The target is nucleoside diphosphate kinase.

Target sequence: MERTFLMIKPDGVQRGLIGEIVSRFERKGLQLSAAKFILINKELAERHYEEHKGKVFYEPLLEFITSGPVFAMVWQGDNVIALTRALIGKTDSVDASPGTIRSDFAVHTNFNLIHGSDSVANAEREIAMYFTPSELVNYEHTIQRWV

Starting binder sequence: DEEFEREYRYALELLREARRRTRDPRKLRELRQLLRDVREIRREYKENEGEYGWIDSIQDLIMYVFWLMRQ

Folding the sequences together gives this model.
Amino acid sequence: MERTFLMIKPDGVQRGLIGEIVSRFERKGLQLSAAKFILINKELAERHYEEHKGKVFYEPLLEFITSGPVFAMVWQGDNVIALTRALIGKTDSVDASPGTIRSDFAVHTNFNLIHGSDSVANAEREIAMYFTPSELVNYEHTIQRWV
Amino acid sequence: DEEFEREYRYALELLREARRRTRDPRKLRELRQLLRDVREIRREYKENEGEYGWIDSIQDLIMYVFWLMRQ
Repeated sequence: MERTFLMIKPDGVQRGLIGEIVSRFERKGLQLSAAKFILINKELAERHYEEHKGKVFYEPLLEFITSGPVFAMVWQGDNVIALTRALIGKTDSVDASPGTIRSDFAVHTNFNLIHGSDSVANAEREIAMYFTPSELVNYEHTIQRWV
Repeated sequence: DEEFEREYRYALELLREARRRTRDPRKLRELRQLLRDVREIRREYKENEGEYGWIDSIQDLIMYVFWLMRQ
């Protein structure tokens, strides 16, 4: 079963949106496999965003993502990466589809609430950074035959 | 693929608009560097055939442009 990494960023946490965002993925029929509420330390942020090292936005991104707690999650389901990115919505407000998380709750594009993996390879890399294998919960998803 | 190219074109448009809106030499210097950065991200995307999360890299850059213009 395909897995994705999702992370409610410090702005989404401060906005009190954890419950609303989780609810949208549950109502879509996706299966939660792990969740944790953490403060990302500098070393973890540097690993997560290592591809940005040397770019002008790198240090501000590290400062932002370490500025407050985040809610990190693993979800699974068929096409879960594409589905969750569709539920999250686009960065461009002109093209934002009504009913996406960013369209409904983001006011400014620099505070876009949530991160979702953009490929299977990146999802597995991000899962391994944030979760140990024992933190991933394997259980029967009783509605799976309906989704 | 289509998502990356759409986000890339949006980033370029945003950078052009931001450059027109500011006279601040510090912001202009950062916007020039950001233009180099977005071109590097696209080159890396093409070289890696989409293996890494390069759409996320474009989105993070876009976030920073909006932050910069609010300062």

Nothing here is measured: all structures and effects on binding are computed predictions.

The first variant, D37->P/M63->I, is predicted to weaken binding relative to the starting design. In the binder's second helix, D37 hydrogen-bonds to the backbone of target V56. Proline still rests against target K55 but loses that bond, and binder E30 and Q33 also lose contact with target V56, which suggests a disturbed helix. In the third helix, I63 keeps methionine's contacts with target N110 and N112 and adds T91. The two effects are not separated here, and the starting design remains the current lead.

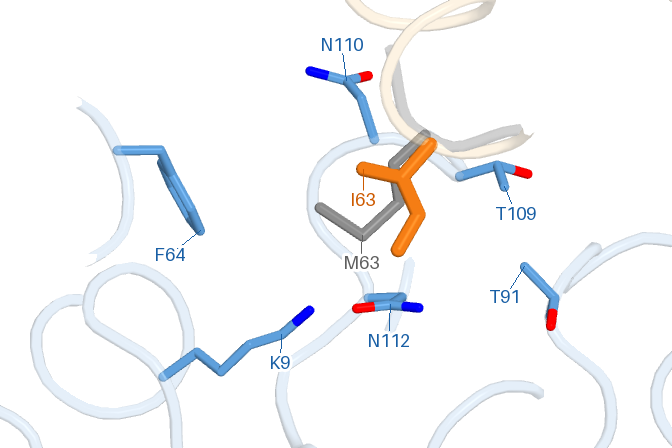
Binder M63->I near target T91, N110 and N112, with the old side chain in gray, the new one in orange and target residues in blue. Each close-up shows one of several predicted models, with close polar atoms joined by dashes; the description keeps to bonds found in a majority of the models.

L34->D/R70->T is predicted to weaken binding greatly, and the binder can no longer be placed reliably on the target. In the current lead, L34 of the second helix lies against target V56 and F57, while R70, near the C-terminus, leans on target H108. A carboxylate is a poor partner for a nonpolar patch, and threonine lacks arginine's reach, so either substitution could be responsible.

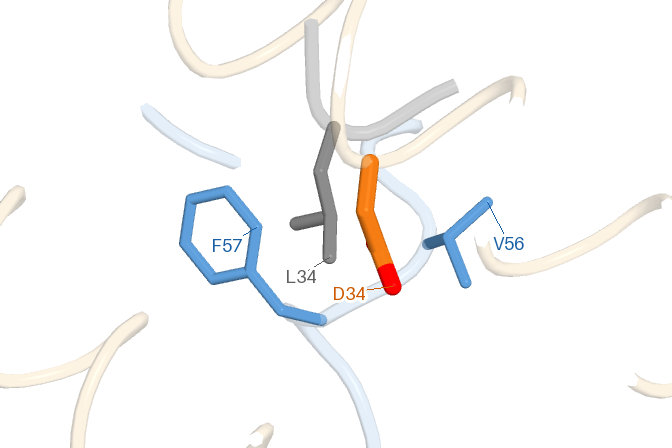
Binder L34->D beside target V56 and F57.

With F66->K, predicted binding is essentially unchanged. This third-helix phenylalanine touches target T109 and N110, whereas lysine reaches only N110. Elsewhere, binder M63 gains contact with target F111, and binder Y64 with target V56. The aromatic ring appears dispensable, but the substitution is not carried forward.

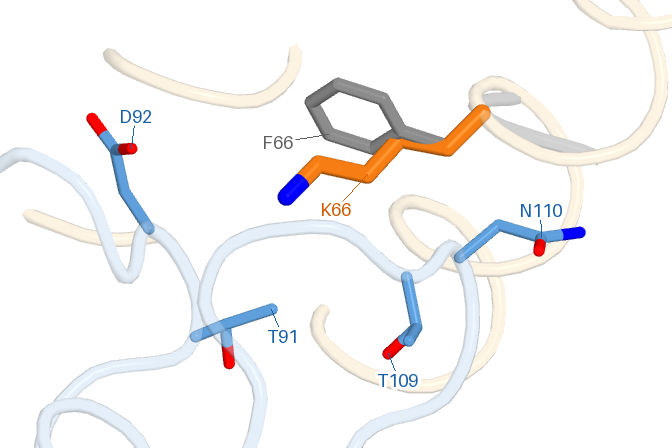
Binder F66->K near target T109 and N110.

L61->M makes little difference to predicted binding. Leucine and methionine both meet target F57 from the third helix, as expected of nonpolar side chains of similar size. The hydrogen bond from binder D37 to the target V56 backbone disappears without an evident penalty. The current lead keeps its leucine.

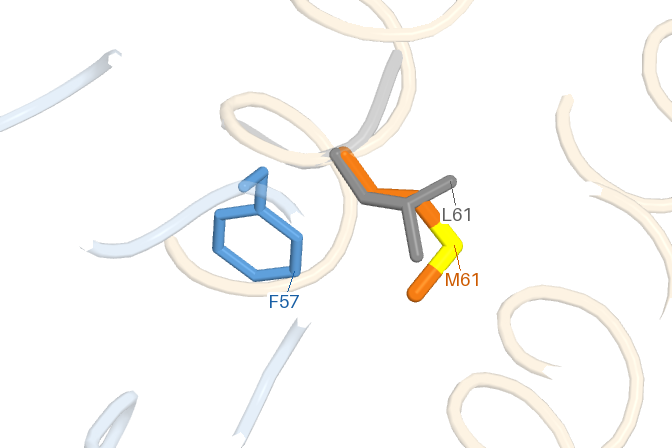
Binder L61->M beside target F57.

The variant E30->I/I55->T is predicted to strengthen binding. In the second helix, I30 touches target V56 as glutamate did, but offers it a nonpolar surface. Near the start of the third helix, T55 preserves both the packing and the backbone hydrogen bond to target D118, and its hydroxyl may suit that acidic neighbor better. Binder Y52 also gains a hydrogen bond to target E50 and settles against target E50 and E51. Neither substitution can be credited alone, and both enter the current lead.

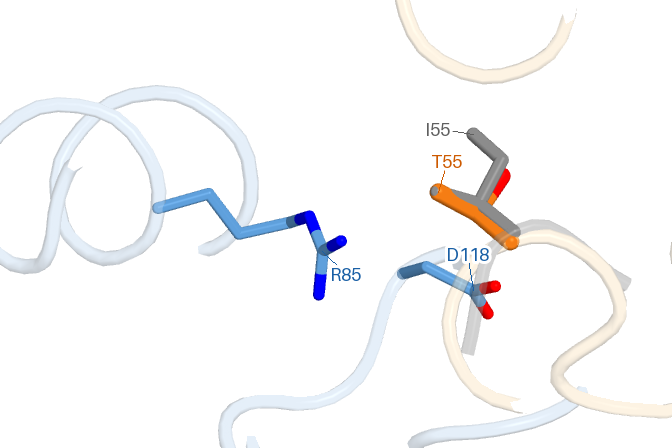
Binder I55->T near target R85 and D118.

D60->Y/L61->Y is expected to weaken binding. In the middle of the third helix, Y60 adds target Y49 and H52 to the aspartate's contacts with target F57 and L61, and binder Y61 stays on target F57. However, binder I30 and Q33 come away from target V56, and binder Y10 loses a hydrogen bond to target D92. The larger rings may wedge the surfaces apart, and neither is kept.

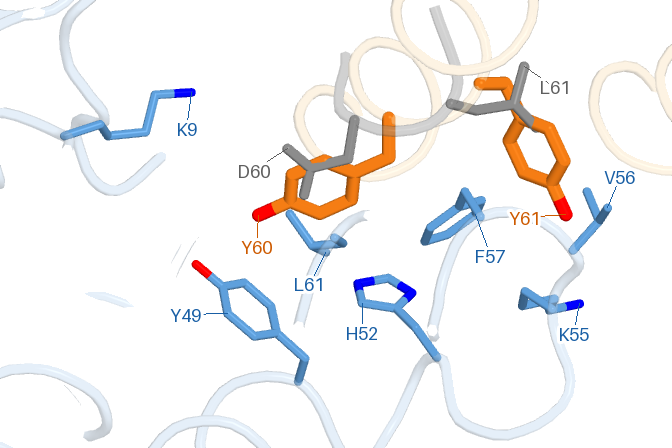
Binder D60->Y/L61->Y among target Y49, H52, F57 and L61.

For E7->A/E51->K, the prediction is much weaker binding. Alanine removes the hydrogen bond from E7, in the first helix, to target T91. Binder E51, in the loop before the third helix, only grazes target R125; lysine makes no stable contact and may be repelled by that arginine. Backbone hydrogen bonds from binder G53 to target N122 and from binder D56 to target D118 are also lost. The damage could come from either site, and the current lead stands.

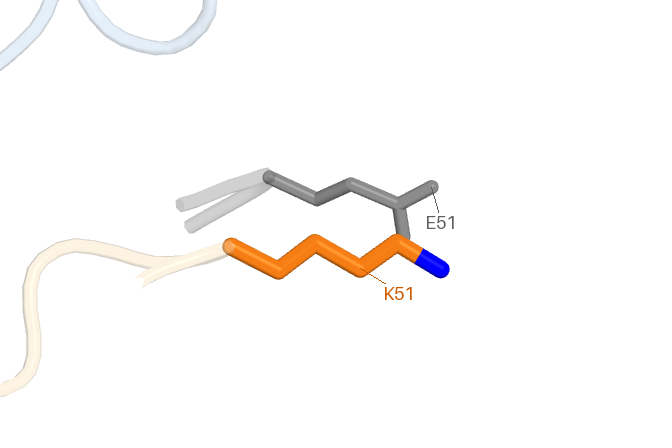
Binder E51->K, with no target residue near enough to be drawn.

E7->R/G53->Y is predicted to weaken binding severely. No dependable bound arrangement emerges, so only the old contacts offer clues. Arginine reverses the charge of the side chain that hydrogen-bonds to target T91, while tyrosine adds bulk at the loop glycine whose backbone bonds to target N122. Either could upset the fit, and both are discarded.

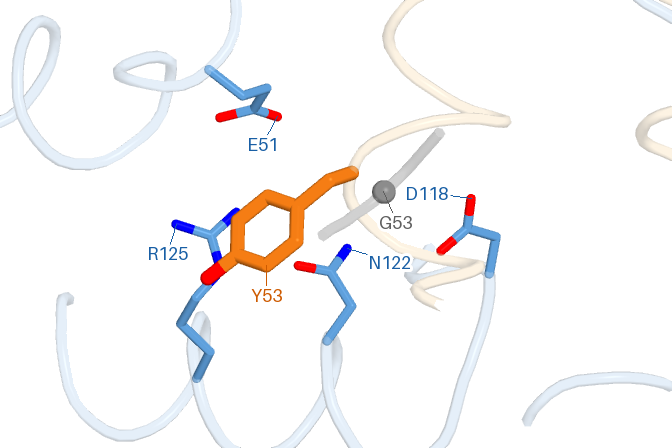
Binder G53->Y, superimposed on the earlier design's pose, near target E51, D118, N122 and R125.

Combining L34->K/Y64->H weakens predicted binding by a wide margin and leaves the binder's position uncertain. In the current lead, L34 touches target V56, and Y64 of the third helix covers target F57 and P60. Lysine and histidine probably serve this nonpolar surface less well. A charge of either sign at binder position 34 has now accompanied a large loss, although always alongside another substitution. The pair is dropped.

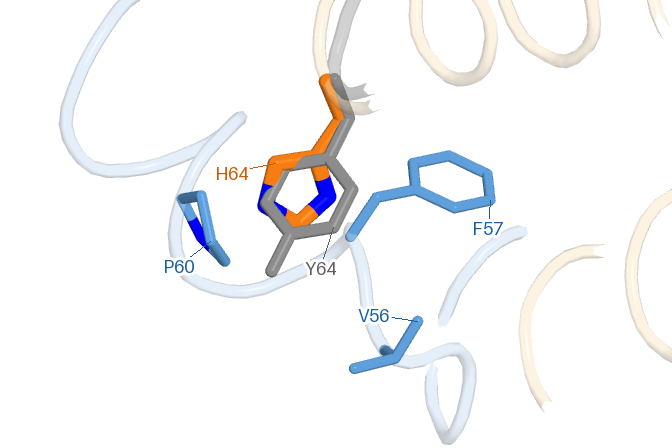
Binder Y64->H, superimposed on the earlier design's pose, beside target V56, F57 and P60.

Q59->E leaves predicted binding about where it was. This third-helix residue trades a hydrogen bond to target T91 for a salt bridge with target R85, while still resting on T91. In the loop, binder Y52 loses its hold on target E50, and binder G53 its bond to target N122. Gains and losses may cancel, and the current lead retains glutamine.

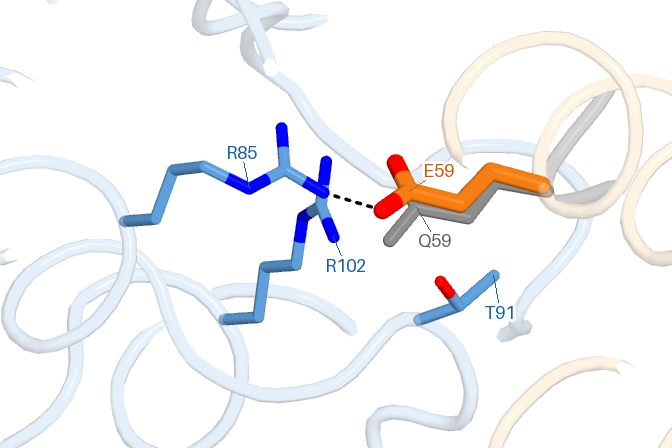
Binder Q59->E near target R85, T91 and R102.

On its own, G53->Y is predicted to weaken binding. The tyrosine lies against target D118 and N122, but glycine's backbone hydrogen bond to N122 is gone, and neighboring binder Y52 leaves target E50 and E51. Glycine probably permits a close approach or a loop shape that a large side chain prevents, and it stays in the current lead.

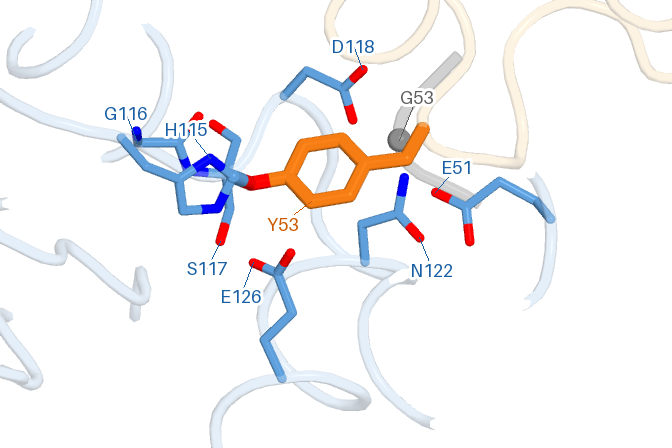
Binder G53->Y near target E51, D118 and N122.

Weaker binding is predicted for Y10->Q. The first-helix tyrosine both packs against target D92 and hydrogen-bonds to it, whereas glutamine merely brushes target K90. Binder Y52, in the loop, also loses target E50 and E51, so the ring at position 10 may help to seat the binder as a whole. The substitution is set aside.

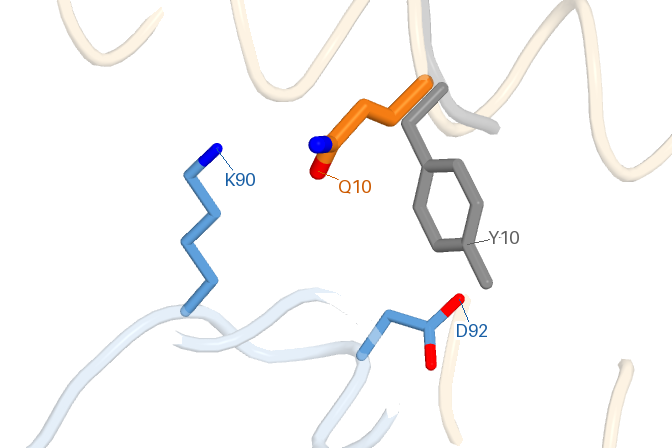
Binder Y10->Q beside target K90 and D92.

On its own, M63->I is predicted to strengthen binding. Both side chains touch target N110 and N112, so the local contacts do not explain the gain, though the less flexible isoleucine may lose less freedom on binding. Elsewhere, binder D56 gains a hydrogen bond to the target D118 backbone, and binder W67 meets target N110. I63 joins the current lead, and the result points to P37 as the likelier liability in the first variant.

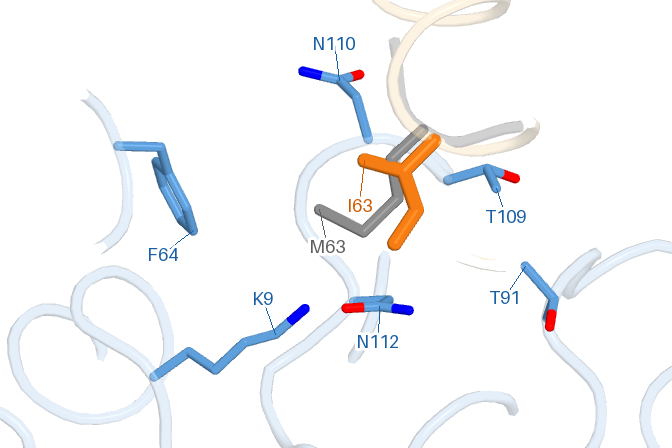
Binder M63->I among target T91, T109, N110 and N112.

The substitution G53->N is expected to weaken binding. Like tyrosine, asparagine touches target D118 and N122 but gives up the backbone hydrogen bond to N122. Binder W54 and D56 also lose their backbone bonds to target D118. Since even a modest polar side chain is unfavorable, the loop seems to need glycine's small size or backbone freedom. G53 is retained.

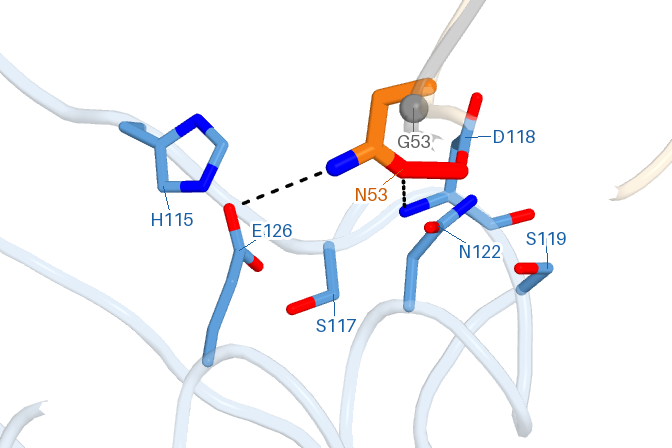
Binder G53->N near target D118, S119 and N122.

D56->P/S57->A has no appreciable effect on predicted binding. In the first turn of the third helix, proline keeps the packing against target H115 and D118. It sacrifices aspartate's salt bridge with target R85 and its hydrogen bonds to D118, but also removes a negative charge close to target D118 and E126. Binder A57 sits against target H52, which serine only skimmed. The exchange appears to be even, and the current lead is unchanged.

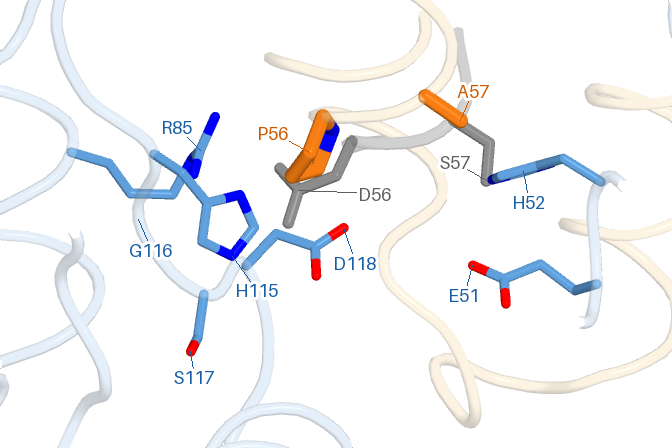
Binder D56->P/S57->A near target H52, R85, H115 and D118.

The pairing D56->P/Q59->E is predicted to strengthen binding. Proline again rests on target H115 and D118 without the like-charge conflict, while E59 exchanges glutamine's contacts with target T91 for salt bridges to target R85 and R102. The backbone of binder G50 gains hydrogen bonds to target S119 and N122. Neither substitution brought a gain in its earlier setting, which suggests cooperation: together they move a negative charge away from the target's acids while keeping a partner for its arginines. Both pass into the current lead.

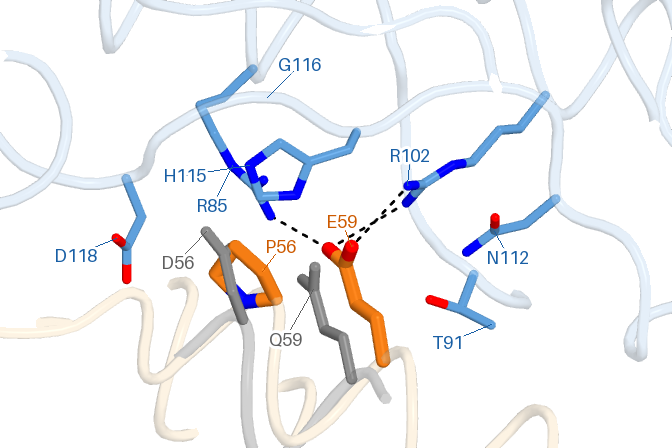
Binder D56->P/Q59->E among target R85, R102, H115 and D118.

With S57->G, binding is predicted to strengthen. In the current lead, this third-helix serine packs against target H52 and hydrogen-bonds to it; glycine has only glancing contact with target H52 and F57. Binder W54, however, now reaches target H52. Removing the side chain may let the tryptophan settle closer, a plausible return for the lost hydrogen bond. The substitution is kept.

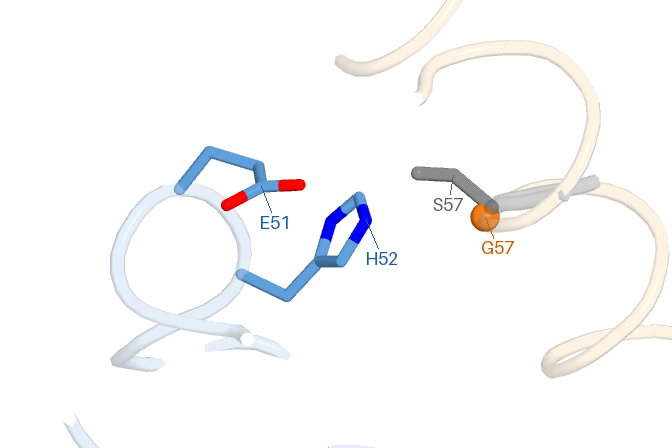
Binder S57->G beside target E51 and H52.

The best design overall carries E30->I/I55->T/D56->P/S57->G/Q59->E/M63->I. It is predicted to bind far more strongly than the starting design, and its interface is modelled with confidence.

Final binder sequence: DEEFEREYRYALELLREARRRTRDPRKLRILRQLLRDVREIRREYKENEGEYGWTPGIEDLIIYVFWLMRQ

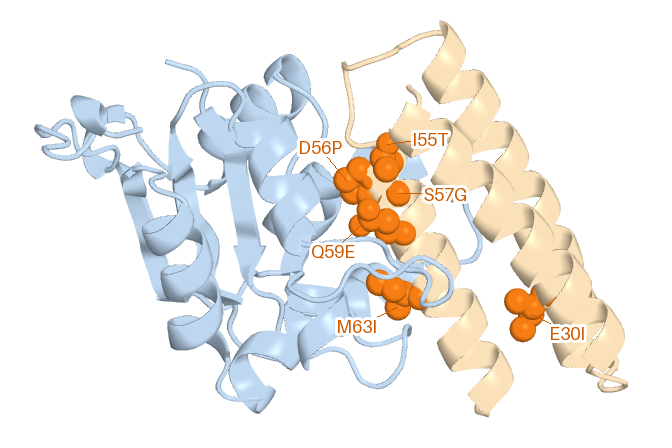
The whole final complex, with the target in pale blue, the binder in pale orange and the side chains that differ from the start as orange spheres.

The predictions favor a binder whose third helix and preceding loop fit closely against the target. Backbone groups of binder G50, G53, W54 and T55 bond to the target stretch containing D118, S119 and N122, while binder Y52 and W54 lay their rings on target E50, E51 and H52. This part of the binder does best with glycine at 53 and 57, and with proline at 56 paired with a glutamate at 59 that reaches target R85 and R102. Further along, isoleucine is preferred to methionine at 63, facing target N110 and N112. Threonine at 55 and isoleucine at 30 are supported only as a pair.

Around target V56, F57 and P60, the predictions favor nonpolar or aromatic side chains, supplied by binder L34, L61 and Y64. In the first helix they favor keeping E7 as a hydrogen-bond partner for target T91, and the ring of Y10 against target D92. Methionine at binder position 61 and lysine at 66 are tolerated. The clearest things to avoid in the binder are adding a side chain at 53 and replacing Y10 with glutamine. Paired substitutions also argue, less directly, against a charge at 34, proline at 37, tyrosines at both 60 and 61, and the loss of E7.